Client: The target is a DUF4268 domain-containing protein from Gammaproteobacteria: MRVEIYIDCGDKLKNEQLFDRVFSEKNKIQTQIAQDLRWERLDNRRACRVAVYRDGDIDAETEILNEIRQWTIQWLLKFKEVFPPFIQRALL

The starting minibinder is: QKKKPKGKKKKPAKELEEEVRAKVRALLGEGFSGIYIQADVEDLPPETREELIEELKEALEEQEE

A model of the two together, with the target as the first chain:
């Protein structure tokens, strides 16, 4: 179960270049988010990602599913707040 | 015919996941070509996926930003 920045413009080398540019600002990003992220270049795939994970189970009880849903929304909003300036700089 | 049409709308789980990811991307509005903010929803039941989309939409409206 994860929330991510997913990088796939269709070209593996370009995806890795974009990932590396955003990764160069890892410390600033993690400070703003106040959490360590998983930086996954995925060298054996075309896409790259930066993600936060939690345990998830499709068979979980309603209370747990509600927690997972709230966690997901909070992280989607946090990524929307924090990542865009760094992505814009990486695209330049 | 042992066909139980329970849901005339019976979609493969993979298609539903992709629809949910697309809706989340659209709501977040910060699409750069080839770079997306998304969630892996494979571990969520369809009802929970629908609730996620509705709550995300409500949360974005409350931000006003």
């Amino acid at each position: 179960m994860r929330v991510e920045i997913y990088i796939d413009c269709g070209d593996k080398l370009k995806n890795e270049q974009l990932f590396d540019r955003v990764f160069s600002e890892k410390n600033k990003i993690q400070t703003q988010i106040a959490q360590d992220l998983r930086w996954e270049r995925l060298d054996n795939r075309r896409a790259c990602r930066v993600a936060v994970y939690r345990d998830g189970d499709i068979d979980a009880e309603t209370e747990i599913l509600n927690e997972i849903r709230q966690w997901t929304i909070q992280w989607l909003l946090k990524f929307k707040e924090v990542f865009p300036p760094f992505i814009q700089r990486a695209l330049l | 015919q042992k066909k139980k049409p329970k849901g005339k709308k019976k979609k493969p789980a993979k298609e539903l996941e992709e629809e949910v990811r697309a809706k989340v991307r659209a709501l977040l509005g910060e699409g750069f070509s080839g770079i997306y903010i998304q969630a892996d929803v494979e571990d969520l039941p369809p009802e929970t996926r629908e609730e996620l989309i509705e709550e995300l939409k409500e949360a974005l409206e409350e931000q006003e930003e």

Consultant: The structures and binding effects here are model predictions, so experiments might show something different.

Client: Binder Leu28 touches target Lys80, and binder Glu51 forms a salt bridge with target Arg69. Is binding gained or reduced with L28F+E51Q?

Consultant: Neither; predicted binding is about unchanged, so the starting design remains the incumbent. Phe28 adds contact with target Leu76, while Gln51 hydrogen-bonds to Arg69. Extra packing may offset the lost charge pair.

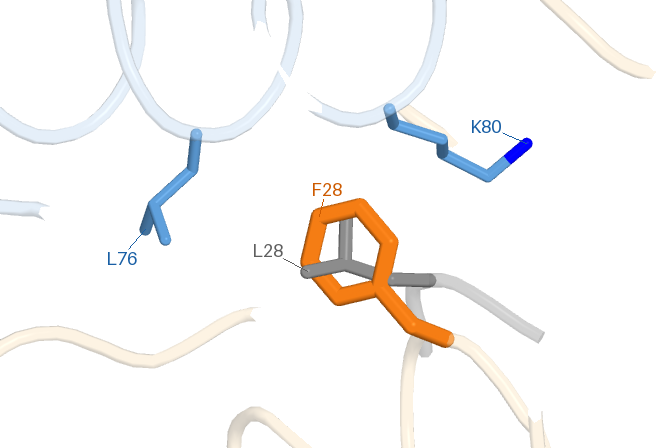
L28F is shown by target Leu76 and Lys80, with the old side chain gray, the new one orange and target residues blue. These views use one predicted model apiece and draw its polar contacts as dashes; the discussion ignores those that don't recur across predictions.

Client: Consider T48I+L56M. Binder Thr48 grazes target Leu65 and Arg69; binder Leu56 meets target Ile73, Leu76 and Leu77. Does the pair raise, lower or preserve binding?

Consultant: Preserves it, as modelled, and the incumbent stays. Ile48 settles against Leu65 and Arg69 while Met56 loses Leu77, possibly an even trade.

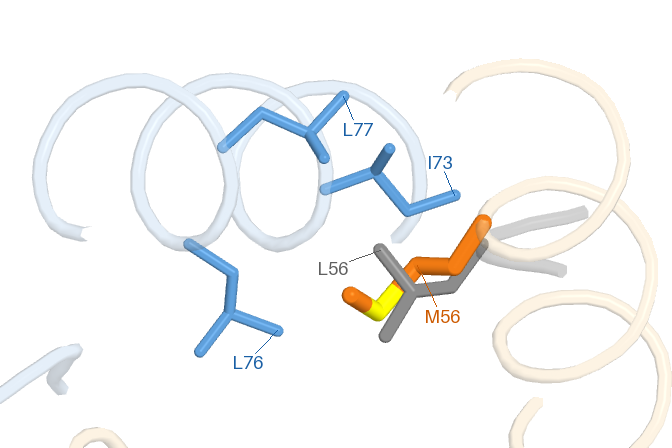
L56M appears beside target Ile73, Leu76 and Leu77.

Client: Binder Asp40, in a loop, has a backbone hydrogen bond and a salt bridge with target Arg2. Is D40S predicted to improve on the incumbent?

Consultant: Yes, an improvement, and it carries forward. Ser40 keeps the backbone pairing and exchanges the salt bridge for another hydrogen bond to Arg2's backbone. A small hydroxyl seems to suit this spot better than a charge.

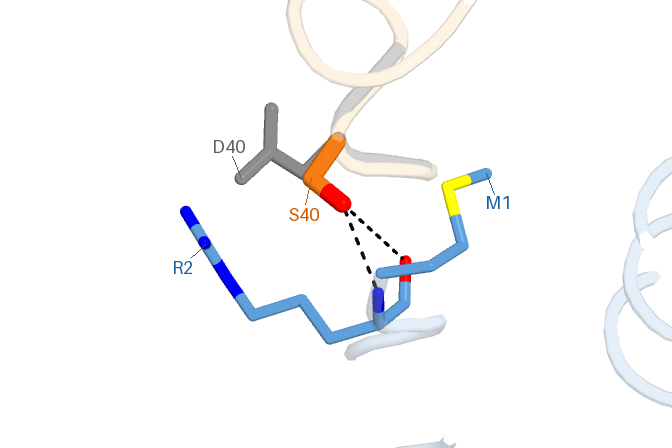
D40S is shown with target Met1 and Arg2.

Client: Glu55, in the binder's second helix, touches target Ile73 and salt-bridges to target Arg69. Should I expect E55W to leave binding intact, or change it?

Consultant: Expect a change for the worse. Trp55 still lies against Arg69 but loses the salt bridge and Ile73. Bulk apparently cannot replace the complementary charge.

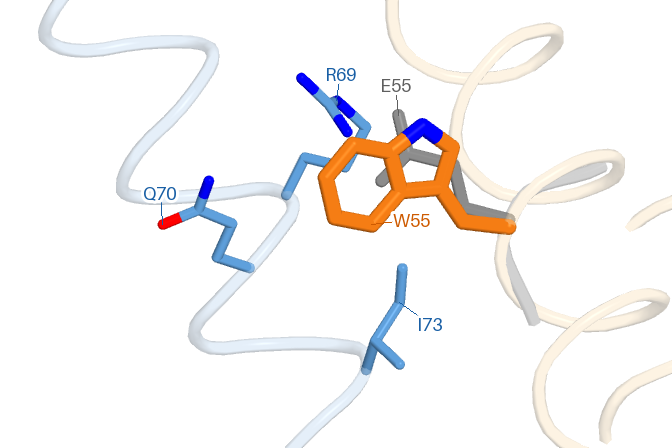
E55W appears with target Arg69, Gln70 and Ile73.

Client: Binder Lys2 has no lasting target contact, while binder Leu28 now rests on target Leu76 and Lys80. Tell me whether K2E+L28Q affects binding.

Consultant: It seems to: predicted binding weakens. Neither new residue holds a contact. Losing leucine's nonpolar packing is the likelier cause, though the changes come together.

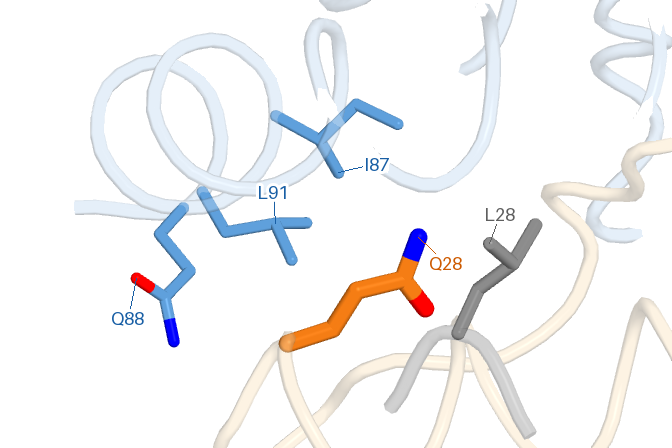
L28Q is shown near target Ile87, Gln88 and Leu91, with the old binder overlaid on the new pose.

Client: Binder Phe32 nestles among target Pro84, Ile87, Gln88 and Leu91; binder Leu52 meets target Arg69, Thr72 and Ile73. Does F32A+L52R make a weaker binder?

Consultant: Yes, far weaker in the prediction. The binder cannot be placed reliably, so its contacts are unknown. Removing the ring and putting a positive charge near Arg69 could both hurt.

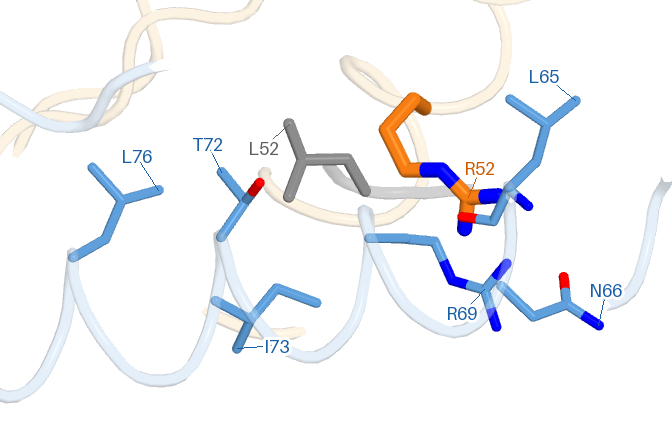
L52R is overlaid on the earlier design's pose, beside target Leu65, Asn66, Arg69, Thr72, Ile73 and Leu76.

Client: Binder Lys2 has no regular partner on the target. Is binding gained or reduced with K2R?

Consultant: Neither; computed binding is about the same. Arginine keeps the charge and likewise finds no partner, so the incumbent stays.

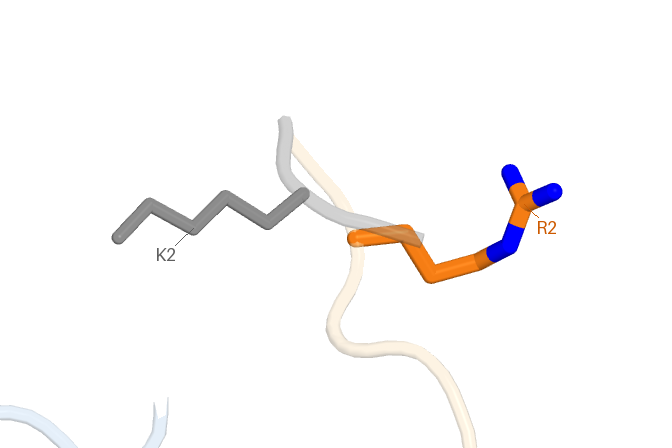
K2R is shown with the old binder overlaid on the new pose and no target residue nearby.

Client: Consider G31D+E65Q. Neither binder loop residue contacts the target consistently. Does this raise, lower or preserve binding?

Consultant: Raises it, by prediction, making this variant the incumbent. Binder Glu30 now touches target Pro84, but neither new residue engages the target, so the contacts offer no clear explanation.

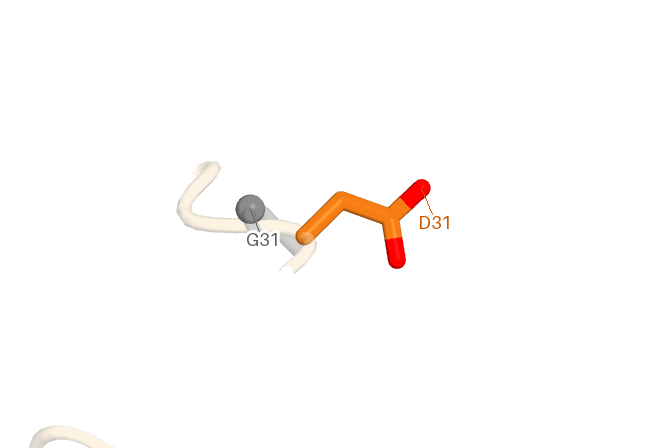
G31D appears with no target residue close enough to draw.

Client: Ala39, on the binder's strand, brushes target Met1, Arg2, Val3, Thr72 and Leu76; binder Leu44 leans on Met1. Is A39N+L44A predicted to be an improvement?

Consultant: No, a step backward. Asn39 presses against Thr72, while Ala44 loses Met1 and only skims target Ile58. A polar group in tight surroundings, the lost leucine packing or both may be responsible.

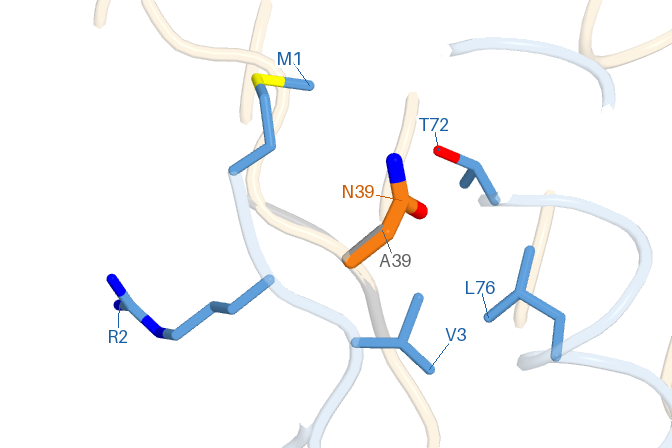
A39N is shown among target Met1, Arg2, Val3, Thr72 and Leu76.

Client: Binder Gln38 hydrogen-bonds to target Glu4 and touches target Tyr6; binder Phe32 covers the patch around target Ile87. Should I expect F32A+Q38T to leave binding intact?

Consultant: No, expect it to worsen. Ala32 hardly reaches target Leu91. Thr38 keeps the backbone pairing with Glu4 but loses the side-chain hydrogen bond and Tyr6. Either shortening could matter.

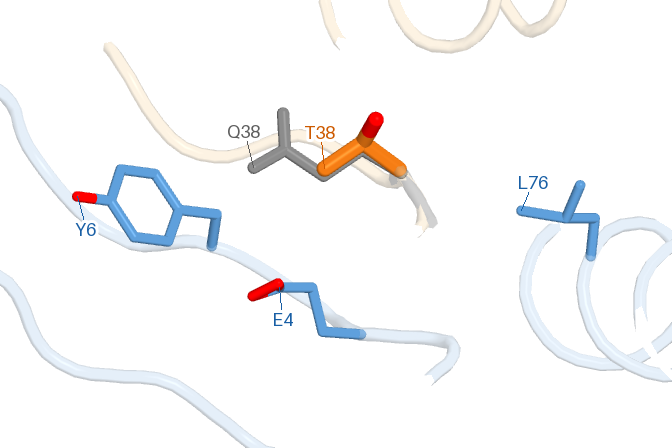
Q38T appears beside target Glu4, Tyr6 and Leu76.

Client: Binder Gly34 and Tyr36 pair through their backbones with target Asp8 and Tyr6, respectively, and the tyrosines pack together. Tell me whether G34R+Y36W affects binding.

Consultant: It seems to: modelled binding weakens sharply. Those contacts survive, and Arg34 adds packing against target Asp8 and Cys9, so contacts don't explain it. Perhaps the loop needs glycine's flexibility.

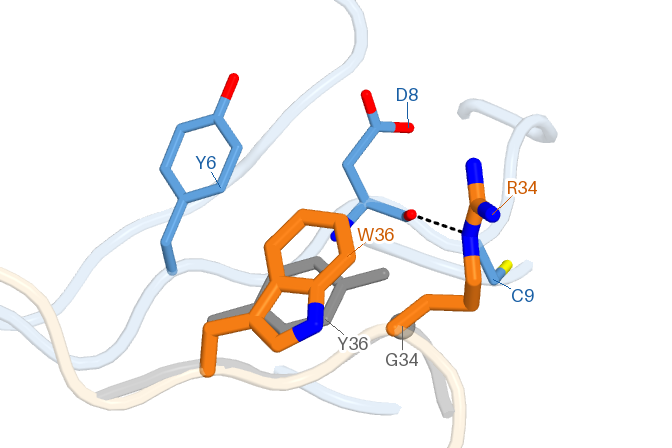
G34R+Y36W is shown with target Tyr6, Asp8 and Cys9.

Client: Binder Gln38 bonds to target Glu4, and binder Glu51 pairs with target Arg69. Does Q38I+E51Q make a weaker binder?

Consultant: Yes, it is predicted to be much weaker. Both positions keep their packing, but the side-chain hydrogen bond and salt bridge disappear. Since E51Q is tolerated alongside L28F, suspicion falls more on Ile38.

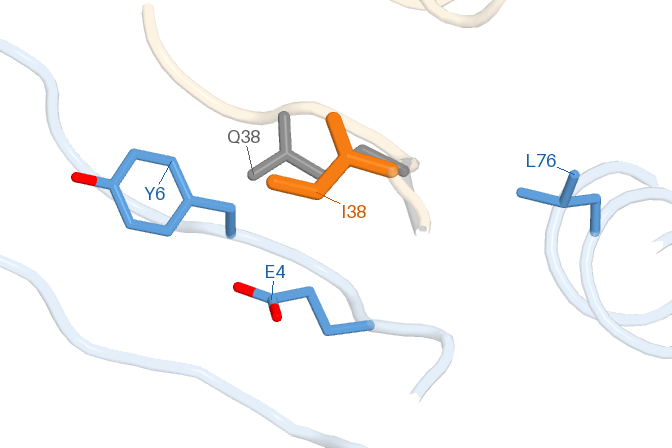
Q38I appears with target Glu4, Tyr6 and Leu76.

Client: Binder Phe32 sits on the target helix around Ile87; binder Glu42 grazes target Arg2 and Ile58. Is binding gained or reduced with F32H+E42D?

Consultant: Greatly reduced, in the prediction. His32 holds no stable contact, and Asp42 merely brushes Ile58. Histidine is probably too polar for this largely hydrophobic patch, though its effect isn't isolated.

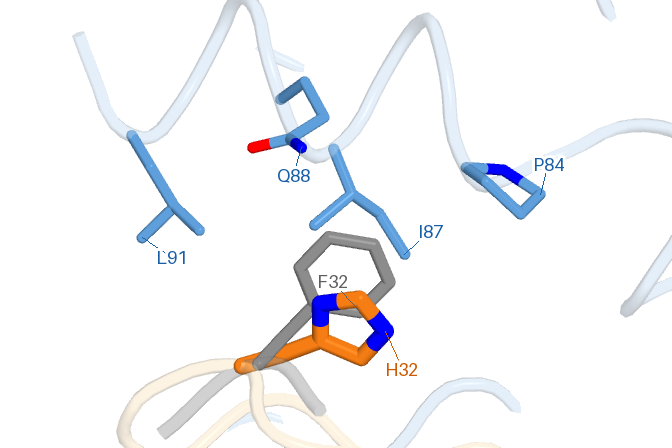
F32H is shown by target Pro84, Ile87, Gln88 and Leu91.

Client: Consider E18R+T48I. Binder Glu18 has no persistent target contact, and binder Thr48 only skims target Leu65 and Arg69. Does this raise, lower or preserve binding?

Consultant: Raises it, as computed, giving a new incumbent. Arg18 stays unengaged, while Ile48 packs against Leu65 and Arg69. That added nonpolar surface plausibly helps, but T48I+L56M brings no gain, so Ile48 cannot take sole credit.

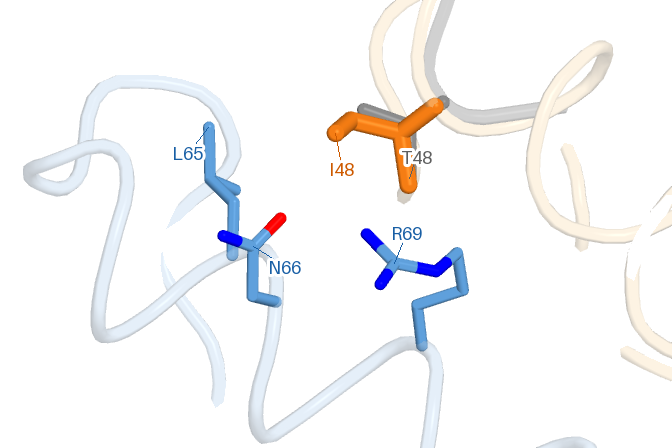
T48I appears beside target Leu65, Asn66 and Arg69.

Client: Binder Ile35 touches target Ile7, Leu18, Ile87 and Leu91, sharing the latter two with binder Phe32. Is F32A+I35V predicted to improve on the incumbent?

Consultant: No, a large step backward. Ala32 loses hold of the target, and Val35 gives up Leu18 and Leu91. Shrinking both likely leaves their shared hydrophobic patch poorly covered.

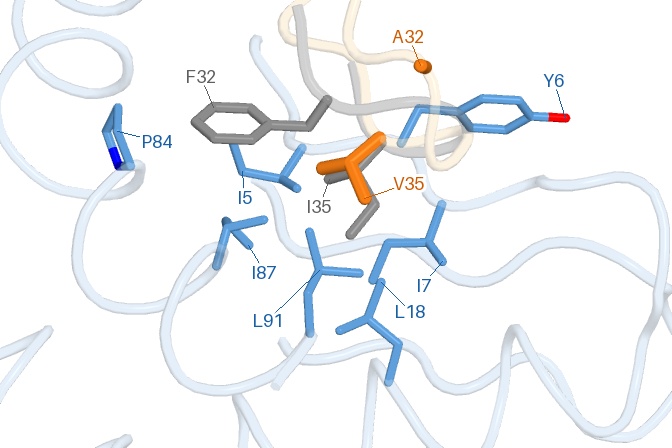
F32A+I35V is shown among target Ile5, Tyr6, Ile7, Leu18, Pro84, Ile87 and Leu91.

Client: The side chains of binder Gln38 and Ser40 bond to target Glu4 and the backbone of target Arg2, respectively. Should I expect Q38T+S40D to leave binding intact, or change it?

Consultant: Expect a change for the worse. Asp40 restores the Arg2 salt bridge, but both of those hydrogen bonds go. That fits the earlier preference for serine, and Thr38 may add to the cost.

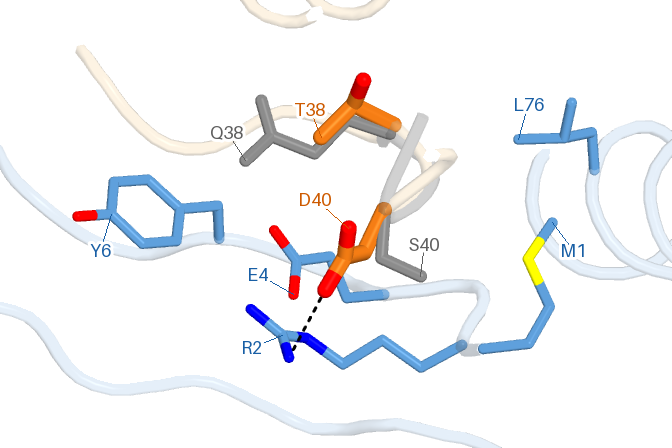
Q38T+S40D appears with target Met1, Arg2, Glu4, Tyr6 and Leu76.

Client: Starting from those same bonds to target Glu4 and Arg2, tell me whether Q38M+S40I affects binding.

Consultant: It seems to: predicted binding falls steeply. Backbone pairing persists, with Met38 against target Glu4 and Tyr6, and Ile40 against target Arg2 and Glu4. Nonpolar packing apparently cannot replace the side-chain hydrogen bonds.

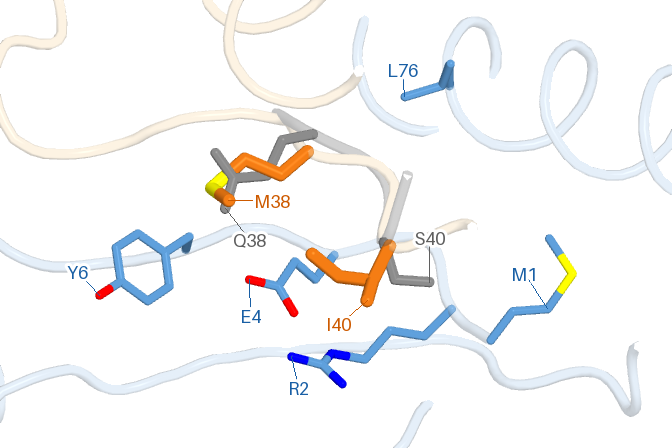
Q38M+S40I is shown beside target Met1, Arg2, Glu4, Tyr6 and Leu76.

Client: Which design is best overall?

Consultant: The incumbent carrying E18R+G31D+D40S+T48I+E65Q, predicted to bind far better than the start: QKKKPKGKKKKPAKELEREVRAKVRALLGEDFSGIYIQASVEDLPPEIREELIEELKEALEEQEQ

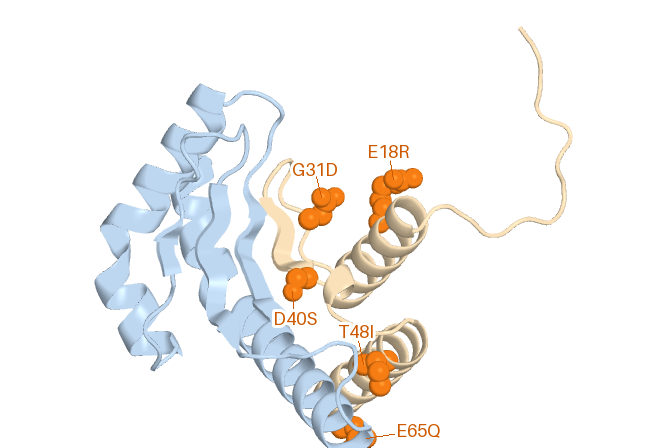
The final complex shows the target in pale blue and the binder in pale orange, with changed side chains as orange spheres.

Client: What does this target want from a binder?

Consultant: The predictions favor backbone pairing along the target's strand from Arg2 to Asp8, with hydrogen-bonding side chains at binder Gln38 and Ser40, and with binder Gly34 and Tyr36 retained. They favor hydrophobic cover for the target's helices from binder Leu28, Phe32, Ile35, Leu52 and probably Ile48, plus binder Leu44 against target Met1. Acidic binder residues suit target Arg69, Glu55 more clearly than Glu51.

They disfavor shrinking those hydrophobic side chains or making them polar, putting nonpolar residues at binder positions 38 and 40, and enlarging 34 and 36 together. Most of these preferences come from paired changes, so Ser40 and Glu55 have the most direct support.